A binder at this site has to cover greasy side chains on a set of strands while accommodating the polar, largely acidic loops beside them. Burying hydrocarbon is generally favorable, but a polar group stripped of water needs a new partner. The target is a C-type lysozyme inhibitor domain-containing protein from Vibrio nereis, and the binder is a nanobody. All complexes here are models, and the binding outcomes are predictions drawn from them, not measurements.

Target sequence: MNSKWLTVGALASFVVGCAQSQHKTEYLTYHCEAEKSFEVAYFPEKESAILRVSGQPYPLIQVPSGSGARYILDDKTTAENAITLYTKGNEARLELEQSVYKNCKTD

Starting nanobody: QVQLQESGGGLVQAGGSLRLSCAVSGITVSDALMYWYRQAPGKQRELVAIILSSGRTFYADSAKGRFTISRDNTKNTVYLQMDNLKPEDTAVYYCNAARRLDKYWGQGTQVTVSS

Predicted starting complex, target first:
């Protein structure tokens, strides 16, 4: 392991403004039955979300819903890749083809 | 048997361009979600781009405006066009497919951007 000499003068110049000016995507974690979980980042202005399941991101679009909110992967999907996320309040249901994540709640 | 093989990496000067290819066998690329990821030394693997089965695309902030994901269904191949490359784009680039919750990975191709 090479030791690199840090000859730079240690000026404590933490640039506070830079850290404050960056927006980070905020993910909500949903905990479901059978120890399943997923994360969602919502972008209301774009009517969209990013779903993460087992670390894999799936970009979703919001579509009309009679109750709560409904997000889908794409309305031109094959059944093999169909993903639907239903949300209401802090609760959610995630449908992945024939798999269903039930009784999902976030804080 | 699903196989993903990346190619097109190499050494390029900052400001240059590269086109990565991911040749896929065993599944049809238009029936899967196709991803490009990258991993720089000492860093976590990060998403670069996604192309959905519908053809809709999504880009990480670091890639927007510079990188383009596309596919050729007749060749069953996914591409990543990378323009205006920067030293911080230096990484191993991985092709990844998701289908029915199954995930398949290529072995990666190295991209090195010199200043």
């Amino acid at each position: 392991m090479n030791s690199k000499w840090l000859t730079v003068g240690a000026l404590a110049s933490f640039v506070v403004g830079c850290a404050q000016s960056q927006h980070k995507t905020e993910y909500l974690t949903y905990h479901c039955e059978a120890e399943k979980s997923f994360e969602v980042a919502y972008f209301p202005e774009k009517e969209s979300a990013i779903l993460r399941v087992s670390g894999q991101p799936y970009p979703l679009i919001q579509v009309p819903s009679g109750s709560g909110a409904r997000y889908i992967l794409d309305d031109k999907t094959t059944a093999e890749n169909a993903i639907t996320l239903y949300t209401k309040g802090n609760e959610a249901r995630l449908e992945l083809e024939q798999s269903v994540y039930k009784n999902c709640k976030t804080d | 048997q699903v196989q993903l093989q990346e190619s097109g990496g190499g050494l390029v000067q900052a400001g240059g361009s590269l086109r990565l290819s991911c040749a896929v066998s065993g599944i049809t690329v238009s029936d899967a979600l196709m991803y490009w990821y990258r991993q720089a030394p000492g860093k976590q693997r990060e998403l670069v781009a996604i192309i959905l089965s519908s053809g809709r695309t999504f880009y990480a902030d670091s890639a927007k405006g510079r990188f383009t994901i596309s596919r050729d269904n007749t060749k069953n191949t996914v591409y990543l066009q990378m323009d205006n490359l920067k030293p911080e784009d230096t990484a191993v680039y991985y092709c990844n497919a998701a289908r029915r919750l199954d995930k398949y990975w290529g072995q990666g191709t190295q991209v090195t951007v010199s200043s």

Residues are numbered sequentially along each chain, not by an antibody scheme. Changes are always to the binder, whose three variable loops are CDR1, CDR2 and CDR3. The starting design is the first lead.

## Trial 1: R100Y

In silico, R100Y should sharply lower affinity for the target. This CDR3 arginine forms a salt bridge with target E80 and a backbone hydrogen bond to target E97. With tyrosine, no reliable complex emerges, plausibly because a neutral ring cannot replace the charge pairing.

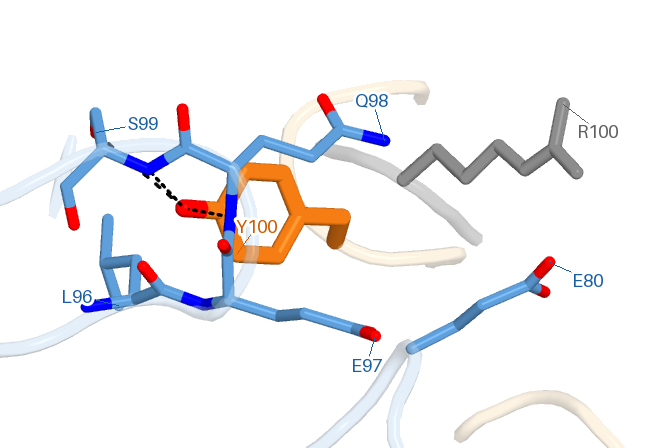
R100Y near target E80 and E97, with the old side chain gray, the new one orange and target residues blue. The close-ups each come from a single predicted structure, whose polar contacts are dashed; the text follows the consensus of the predictions, so the two can differ.

## Trial 2: Y35H, F58G, L101F

If Y35H, F58G and L101F are made, binding is likely to be much poorer. In the lead, Y35 (CDR1) hydrogen-bonds to target Q56 and P57, F58 (CDR2) rests on target I50 and P59, and L101 (CDR3) meets target L96. The variant finds no dependable pose, and blame cannot be divided.

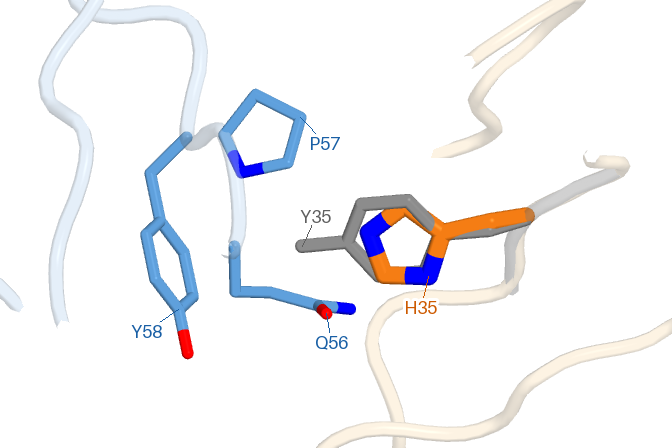
Y35H, overlaid on the earlier pose, with target Q56, P57 and Y58.

## Trial 3: L33V, A98D, L101F

Were the binder to take on L33V, A98D and L101F, the predicted result would be improved binding. In CDR3, D98 hydrogen-bonds to target Q56, Y58 and N81, which alanine only grazed. F101 extends beyond target L96 to Y58, N81, I83 and E97, while the smaller V33 in CDR1 gives up packing. The gain probably comes from CDR3, though no change is isolated. This becomes the current lead.

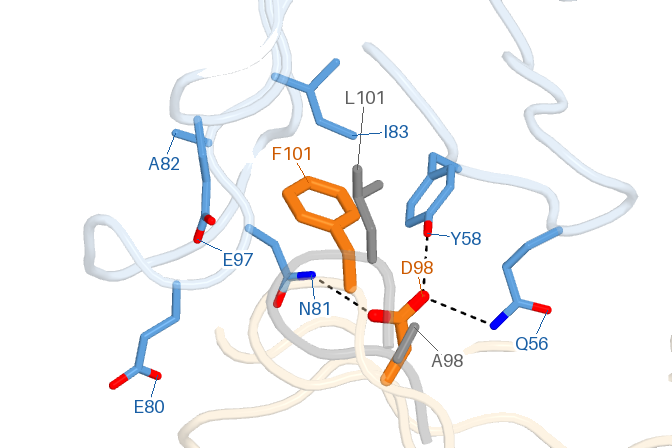
L101F and A98D with target Q56, Y58, N81 and I83.

## Trial 4: I50V, S54Y, R100S

Modeled binding strength for the I50V, S54Y, R100S variant seems far lower than for the current lead. In CDR2, I50 lies against target P59 and S54 hydrogen-bonds to the backbone of target D74; R100 contacts target E80. No convincing complex forms, perhaps through crowding by tyrosine or loss of the arginine.

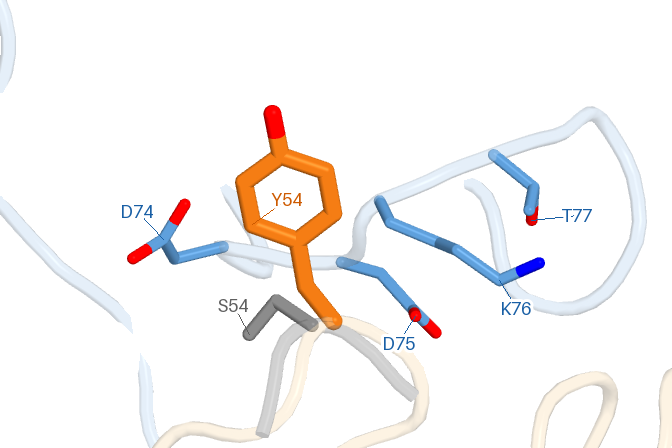
S54Y, overlaid on the earlier pose, with target D74 to T77.

## Trial 5: D31I

Predicted affinity after D31I stands far below that of the current lead. D31, in CDR1, sits near target E80, so removing its charge might be expected to relieve repulsion. Yet the variant cannot be placed with confidence, which the contacts do not explain.

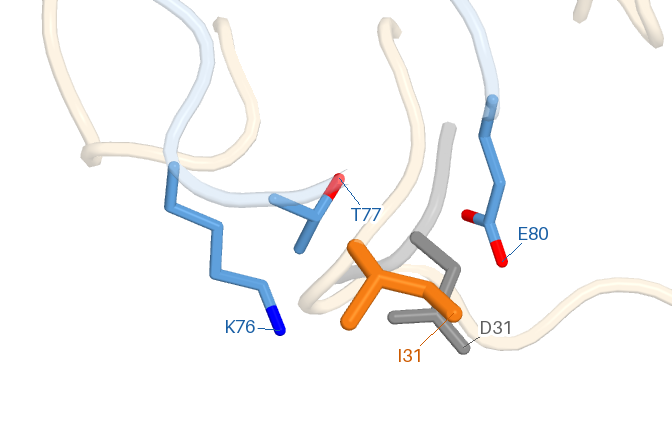
D31I, overlaid on the earlier pose, with target K76, T77 and E80.

## Trial 6: N96Q, R99E, K103M

In silico, N96Q, R99E and K103M together should greatly lower affinity. In CDR3, N96 and K103 contact target Q56, and R99 pairs with target E80. The variant has no trustworthy pose. Turning that salt bridge into an encounter between acids is one likely cause.

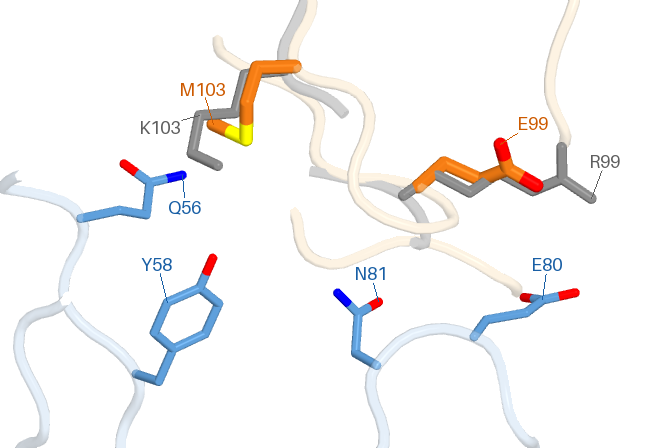
K103M and R99E, overlaid on the earlier pose, with target Q56 and E80.

## Trial 7: D31H, I50Q, F101W

If D31H, I50Q and F101W are made, binding is likely to be far poorer. Histidine replaces the acid near target E80, a polar amide replaces the isoleucine on target P59, and a larger ring replaces the one against target Y58, I83 and L96. Without a reliable pose, each remains suspect.

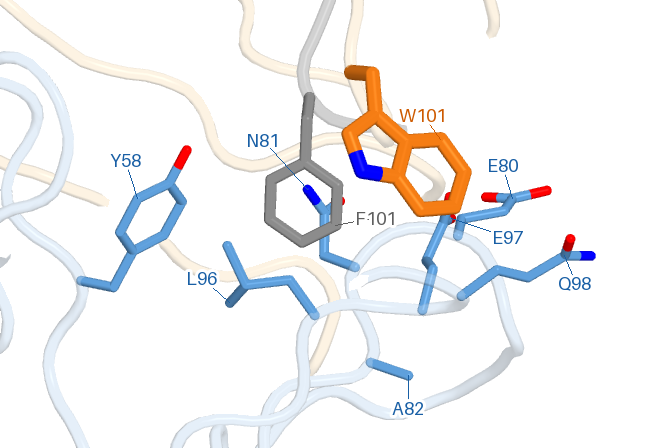
F101W, overlaid on the earlier pose, with target Y58, L96 and E97.

## Trial 8: V33L, D98S, D102R

Were the binder to take on V33L, D98S and D102R, a loss of binding would be expected. L33 regains packing on target L73, but S98 only brushes target Q56 and Y58, losing aspartate's hydrogen bonds. Position 102 in CDR3 has no consistent contact either way. The lost bonds may matter in this pose.

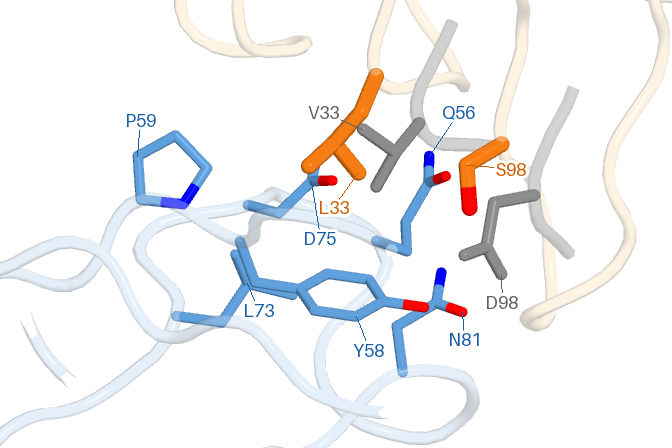
D98S and V33L with target Q56, Y58, L73 and N81.

## Trial 9: K103Q

Computed binding strength for the K103Q variant seems higher than for the current lead. Both side chains lie against target Q56, and binder S53 in CDR2 gains a hydrogen bond to target D74. A neutral amide may be easier to bury here than a charge. K103Q is carried forward.

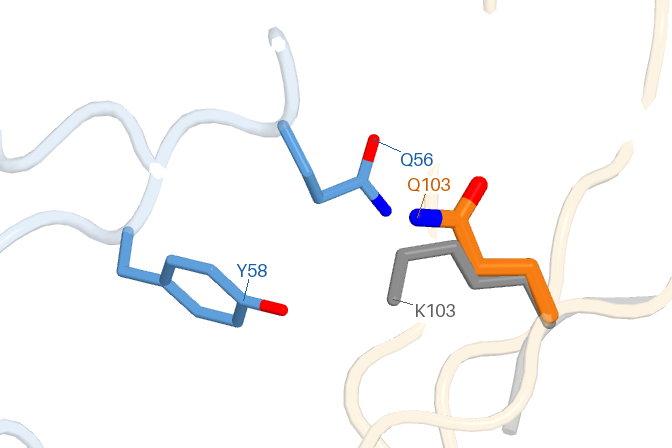
K103Q with target Q56 and Y58.

## Trial 10: L52I, F58Y, F101R

Predicted affinity after L52I, F58Y and F101R stands about level with that of the current lead. I52 in CDR2 and Y58 preserve the packing of their predecessors, including on target P59. R101 loses most of phenylalanine's contacts, and the interface does not show why this costs so little. The lead is unchanged.

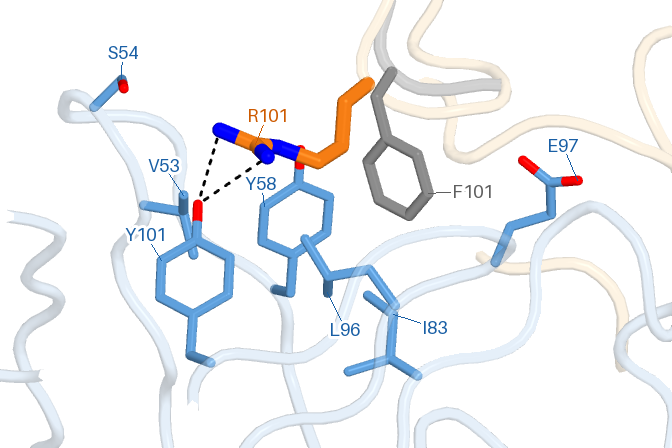
F101R with target Y58, I83, L96 and E97.

## Trial 11: S53I, F101G, Q103S

In silico, S53I, F101G and Q103S should markedly lower affinity. They remove the hydroxyl that bonds to target D74, delete the ring on the Y58, I83 and L96 patch, and shorten the side chain reaching target Q56. No credible complex results, possibly because these losses accumulate.

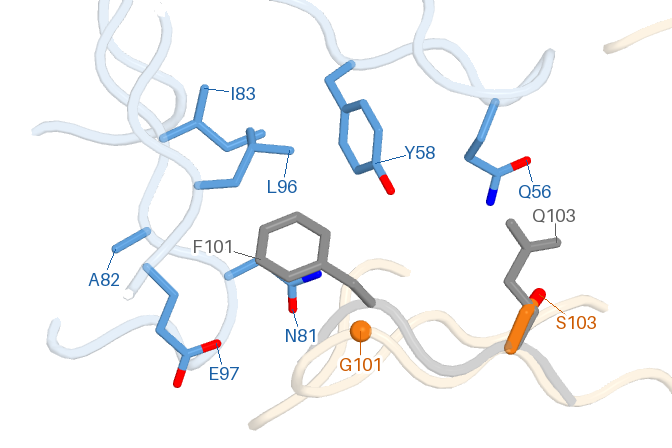
F101G and Q103S, overlaid on the earlier pose, with target Q56, Y58, I83 and L96.

## Trial 12: D31I, L52T, R56N

If D31I, L52T and R56N are made, binding is likely to be better. The binder shifts, and I31 settles against target K76 and T77, bonding backbone to backbone with K76. T52 keeps leucine's contact with target P59 and adds a hydrogen bond to target D74. N56 in CDR2 gives up arginine's bond to the backbone of target L73.

D31I alone fared badly, so its value seems to depend on context, perhaps this new pose. All three changes enter the current lead.

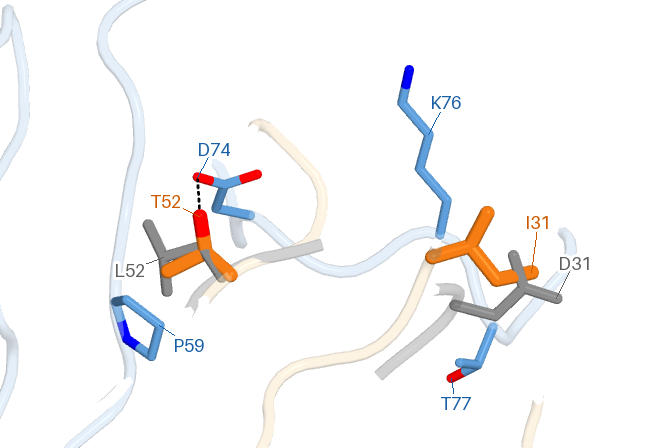
D31I and L52T with target P59, D74, K76 and T77, the old binder overlaid on the new pose.

## Trial 13: I31D, V33G, Q103D

Were the binder to take on I31D, V33G and Q103D, the expected result would be a large loss of binding. I31 and V33 now cover target K76, T77, P59 and D75, while Q103 hydrogen-bonds to target Q56. The variant has no reliable pose, possibly because CDR1 loses its hydrophobic packing.

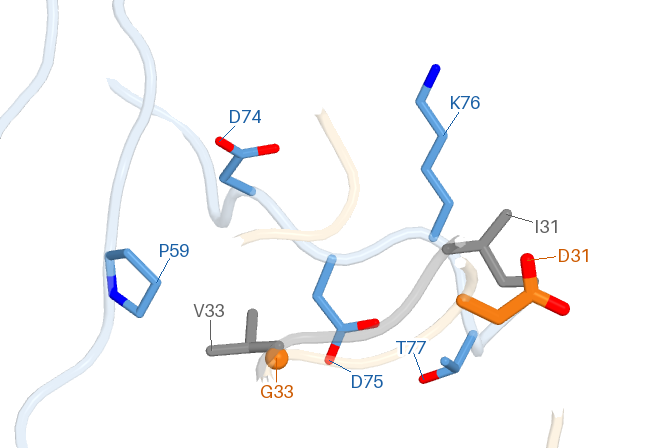
I31D and V33G, overlaid on the earlier pose, with target P59 and D74 to T77.

## Trial 14: S54G, F58Y, N96G

Modeled binding strength for the S54G, F58Y, N96G variant seems much lower than for the current lead. Binder Y58 gains a hydrogen bond to target S48, but the glycines lose the bonds from S54 to target D74 and N96 to target Q56. Binder I31 also leaves target K76. The glycines are likelier culprits, since F58Y appeared in a level variant earlier.

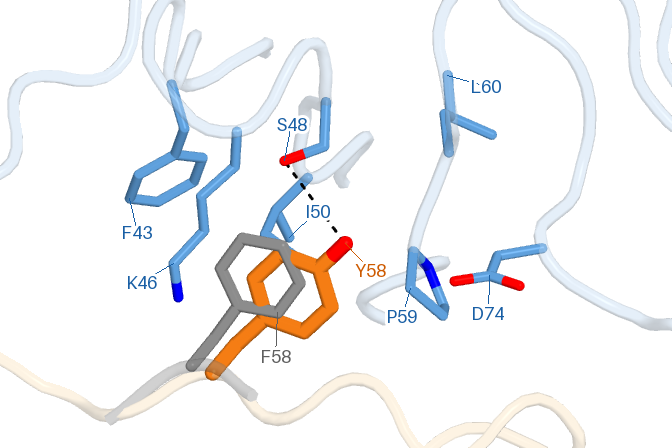
F58Y with target F43, S48, I50 and P59.

## Trial 15: A32P, Y35F, F101W

Predicted affinity after A32P, Y35F and F101W stands far below that of the current lead. F35 lacks the hydroxyl that bonded to the backbone of target P57. W101 bonds to target E97 but leaves A82 and L96. P32, like alanine, only skims the target, yet its neighbor I31 loses target K76 and T77, perhaps because proline constrains CDR1.

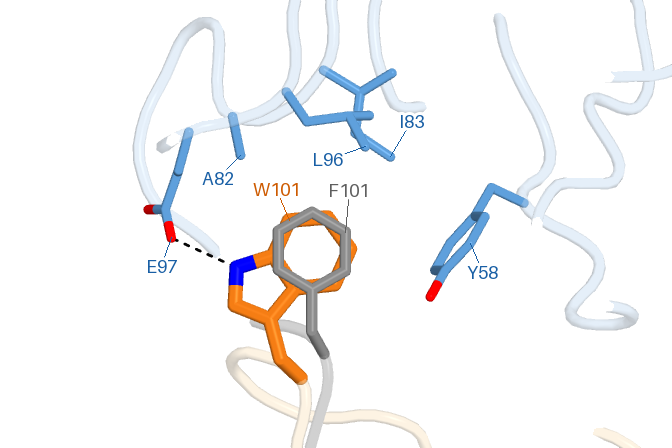
F101W with target Y58, A82, I83, L96 and E97.

## Trial 16: I31H, F58Y, D98S

In silico, I31H, F58Y and D98S should leave affinity about the same. H31 keeps only the packing on target K76, and S98 loses aspartate's bond to target Y58. Binder Y58 bonds to target S48, and binder R100 gains contacts with target D75 and A82. Gains may offset losses, and the lead stays.

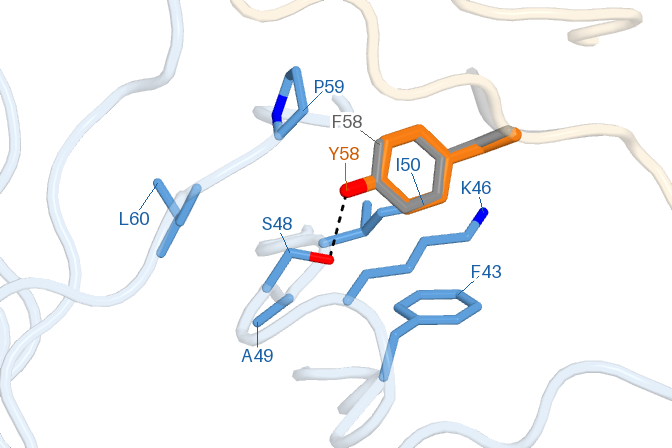
F58Y with target F43, K46, S48 and I50.

## Trial 17: R100E

If R100E is made, binding is likely to be much poorer. Glutamate touches target T78 just as arginine does, but binder S53 and D98 lose hydrogen bonds to target D74 and Y58. Even without a salt bridge in this pose, positive charge may suit these acidic loops.

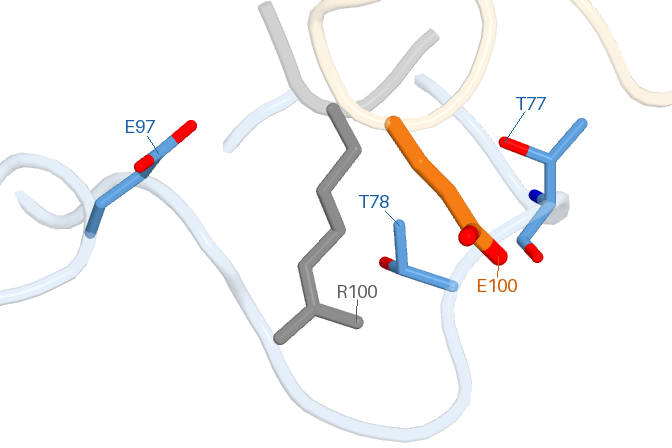
R100E with target T77, T78 and E97.

## Trial 18: N56T, T57I, R100L

Were the binder to take on N56T, T57I and R100L, a steep loss of binding would be predicted. In CDR2, T56 now packs against target K46, and I57 retains threonine's backbone bond to it. L100 reaches beyond target T78 to A82 and E97, while binder R99 and F101 lose contact with target T77 and A82 respectively. Losing the arginine may again contribute.

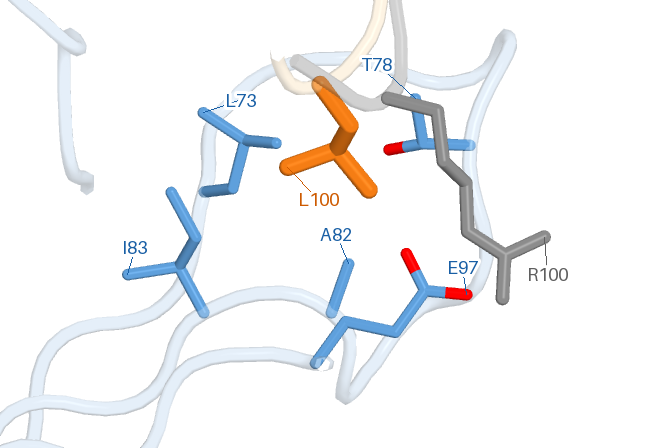
R100L with target T78, A82 and E97.

## What the target asks of a binder

The best design comes from trial 12 and is predicted to bind far better than the start, with a confidently modeled interface. It carries D31I, L33V, L52T, R56N, A98D, L101F and K103Q.

Final nanobody: QVQLQESGGGLVQAGGSLRLSCAVSGITVSIAVMYWYRQAPGKQRELVAIITSSGNTFYADSAKGRFTISRDNTKNTVYLQMDNLKPEDTAVYYCNADRRFDQYWGQGTQVTVSS

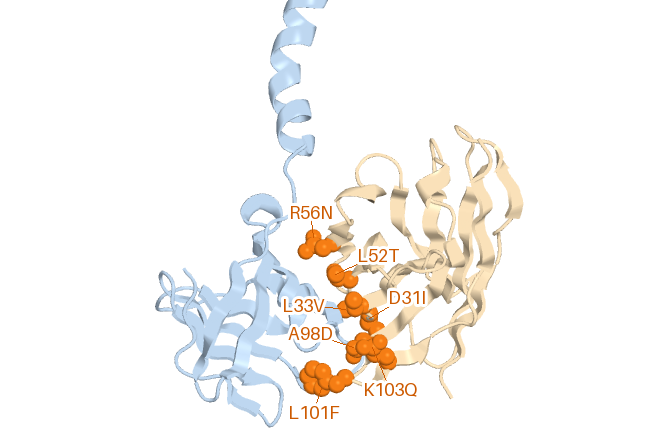
The final complex, target pale blue and binder pale orange, with side chains that differ from the start as orange spheres.

The predictions favor hydrophobic cover on the strands: binder F101 on target Y58, I83 and L96, an aromatic ring at binder 58 on target F43 and I50, and binder Y35, L47 and I50 around target P57. Polar partners complete the interface, with binder Y37, N96 and Q103 bonding to target Q56, and binder D98 to target Y58. Along the acidic loop, small hydroxyl-bearing residues at binder 52 to 54 meet target D74, and I31 rests on target K76 and T77.

The firmest single-change evidence favors glutamine over lysine at 103 and keeping arginine at 100. Positions 31, 98 and 101 seem more dependent on context. Glycine at contact positions, tryptophan at 101 and acids at 99, 100 or 103 appear only in variants predicted to bind much worse, so they are best avoided, although most were tried alongside other changes.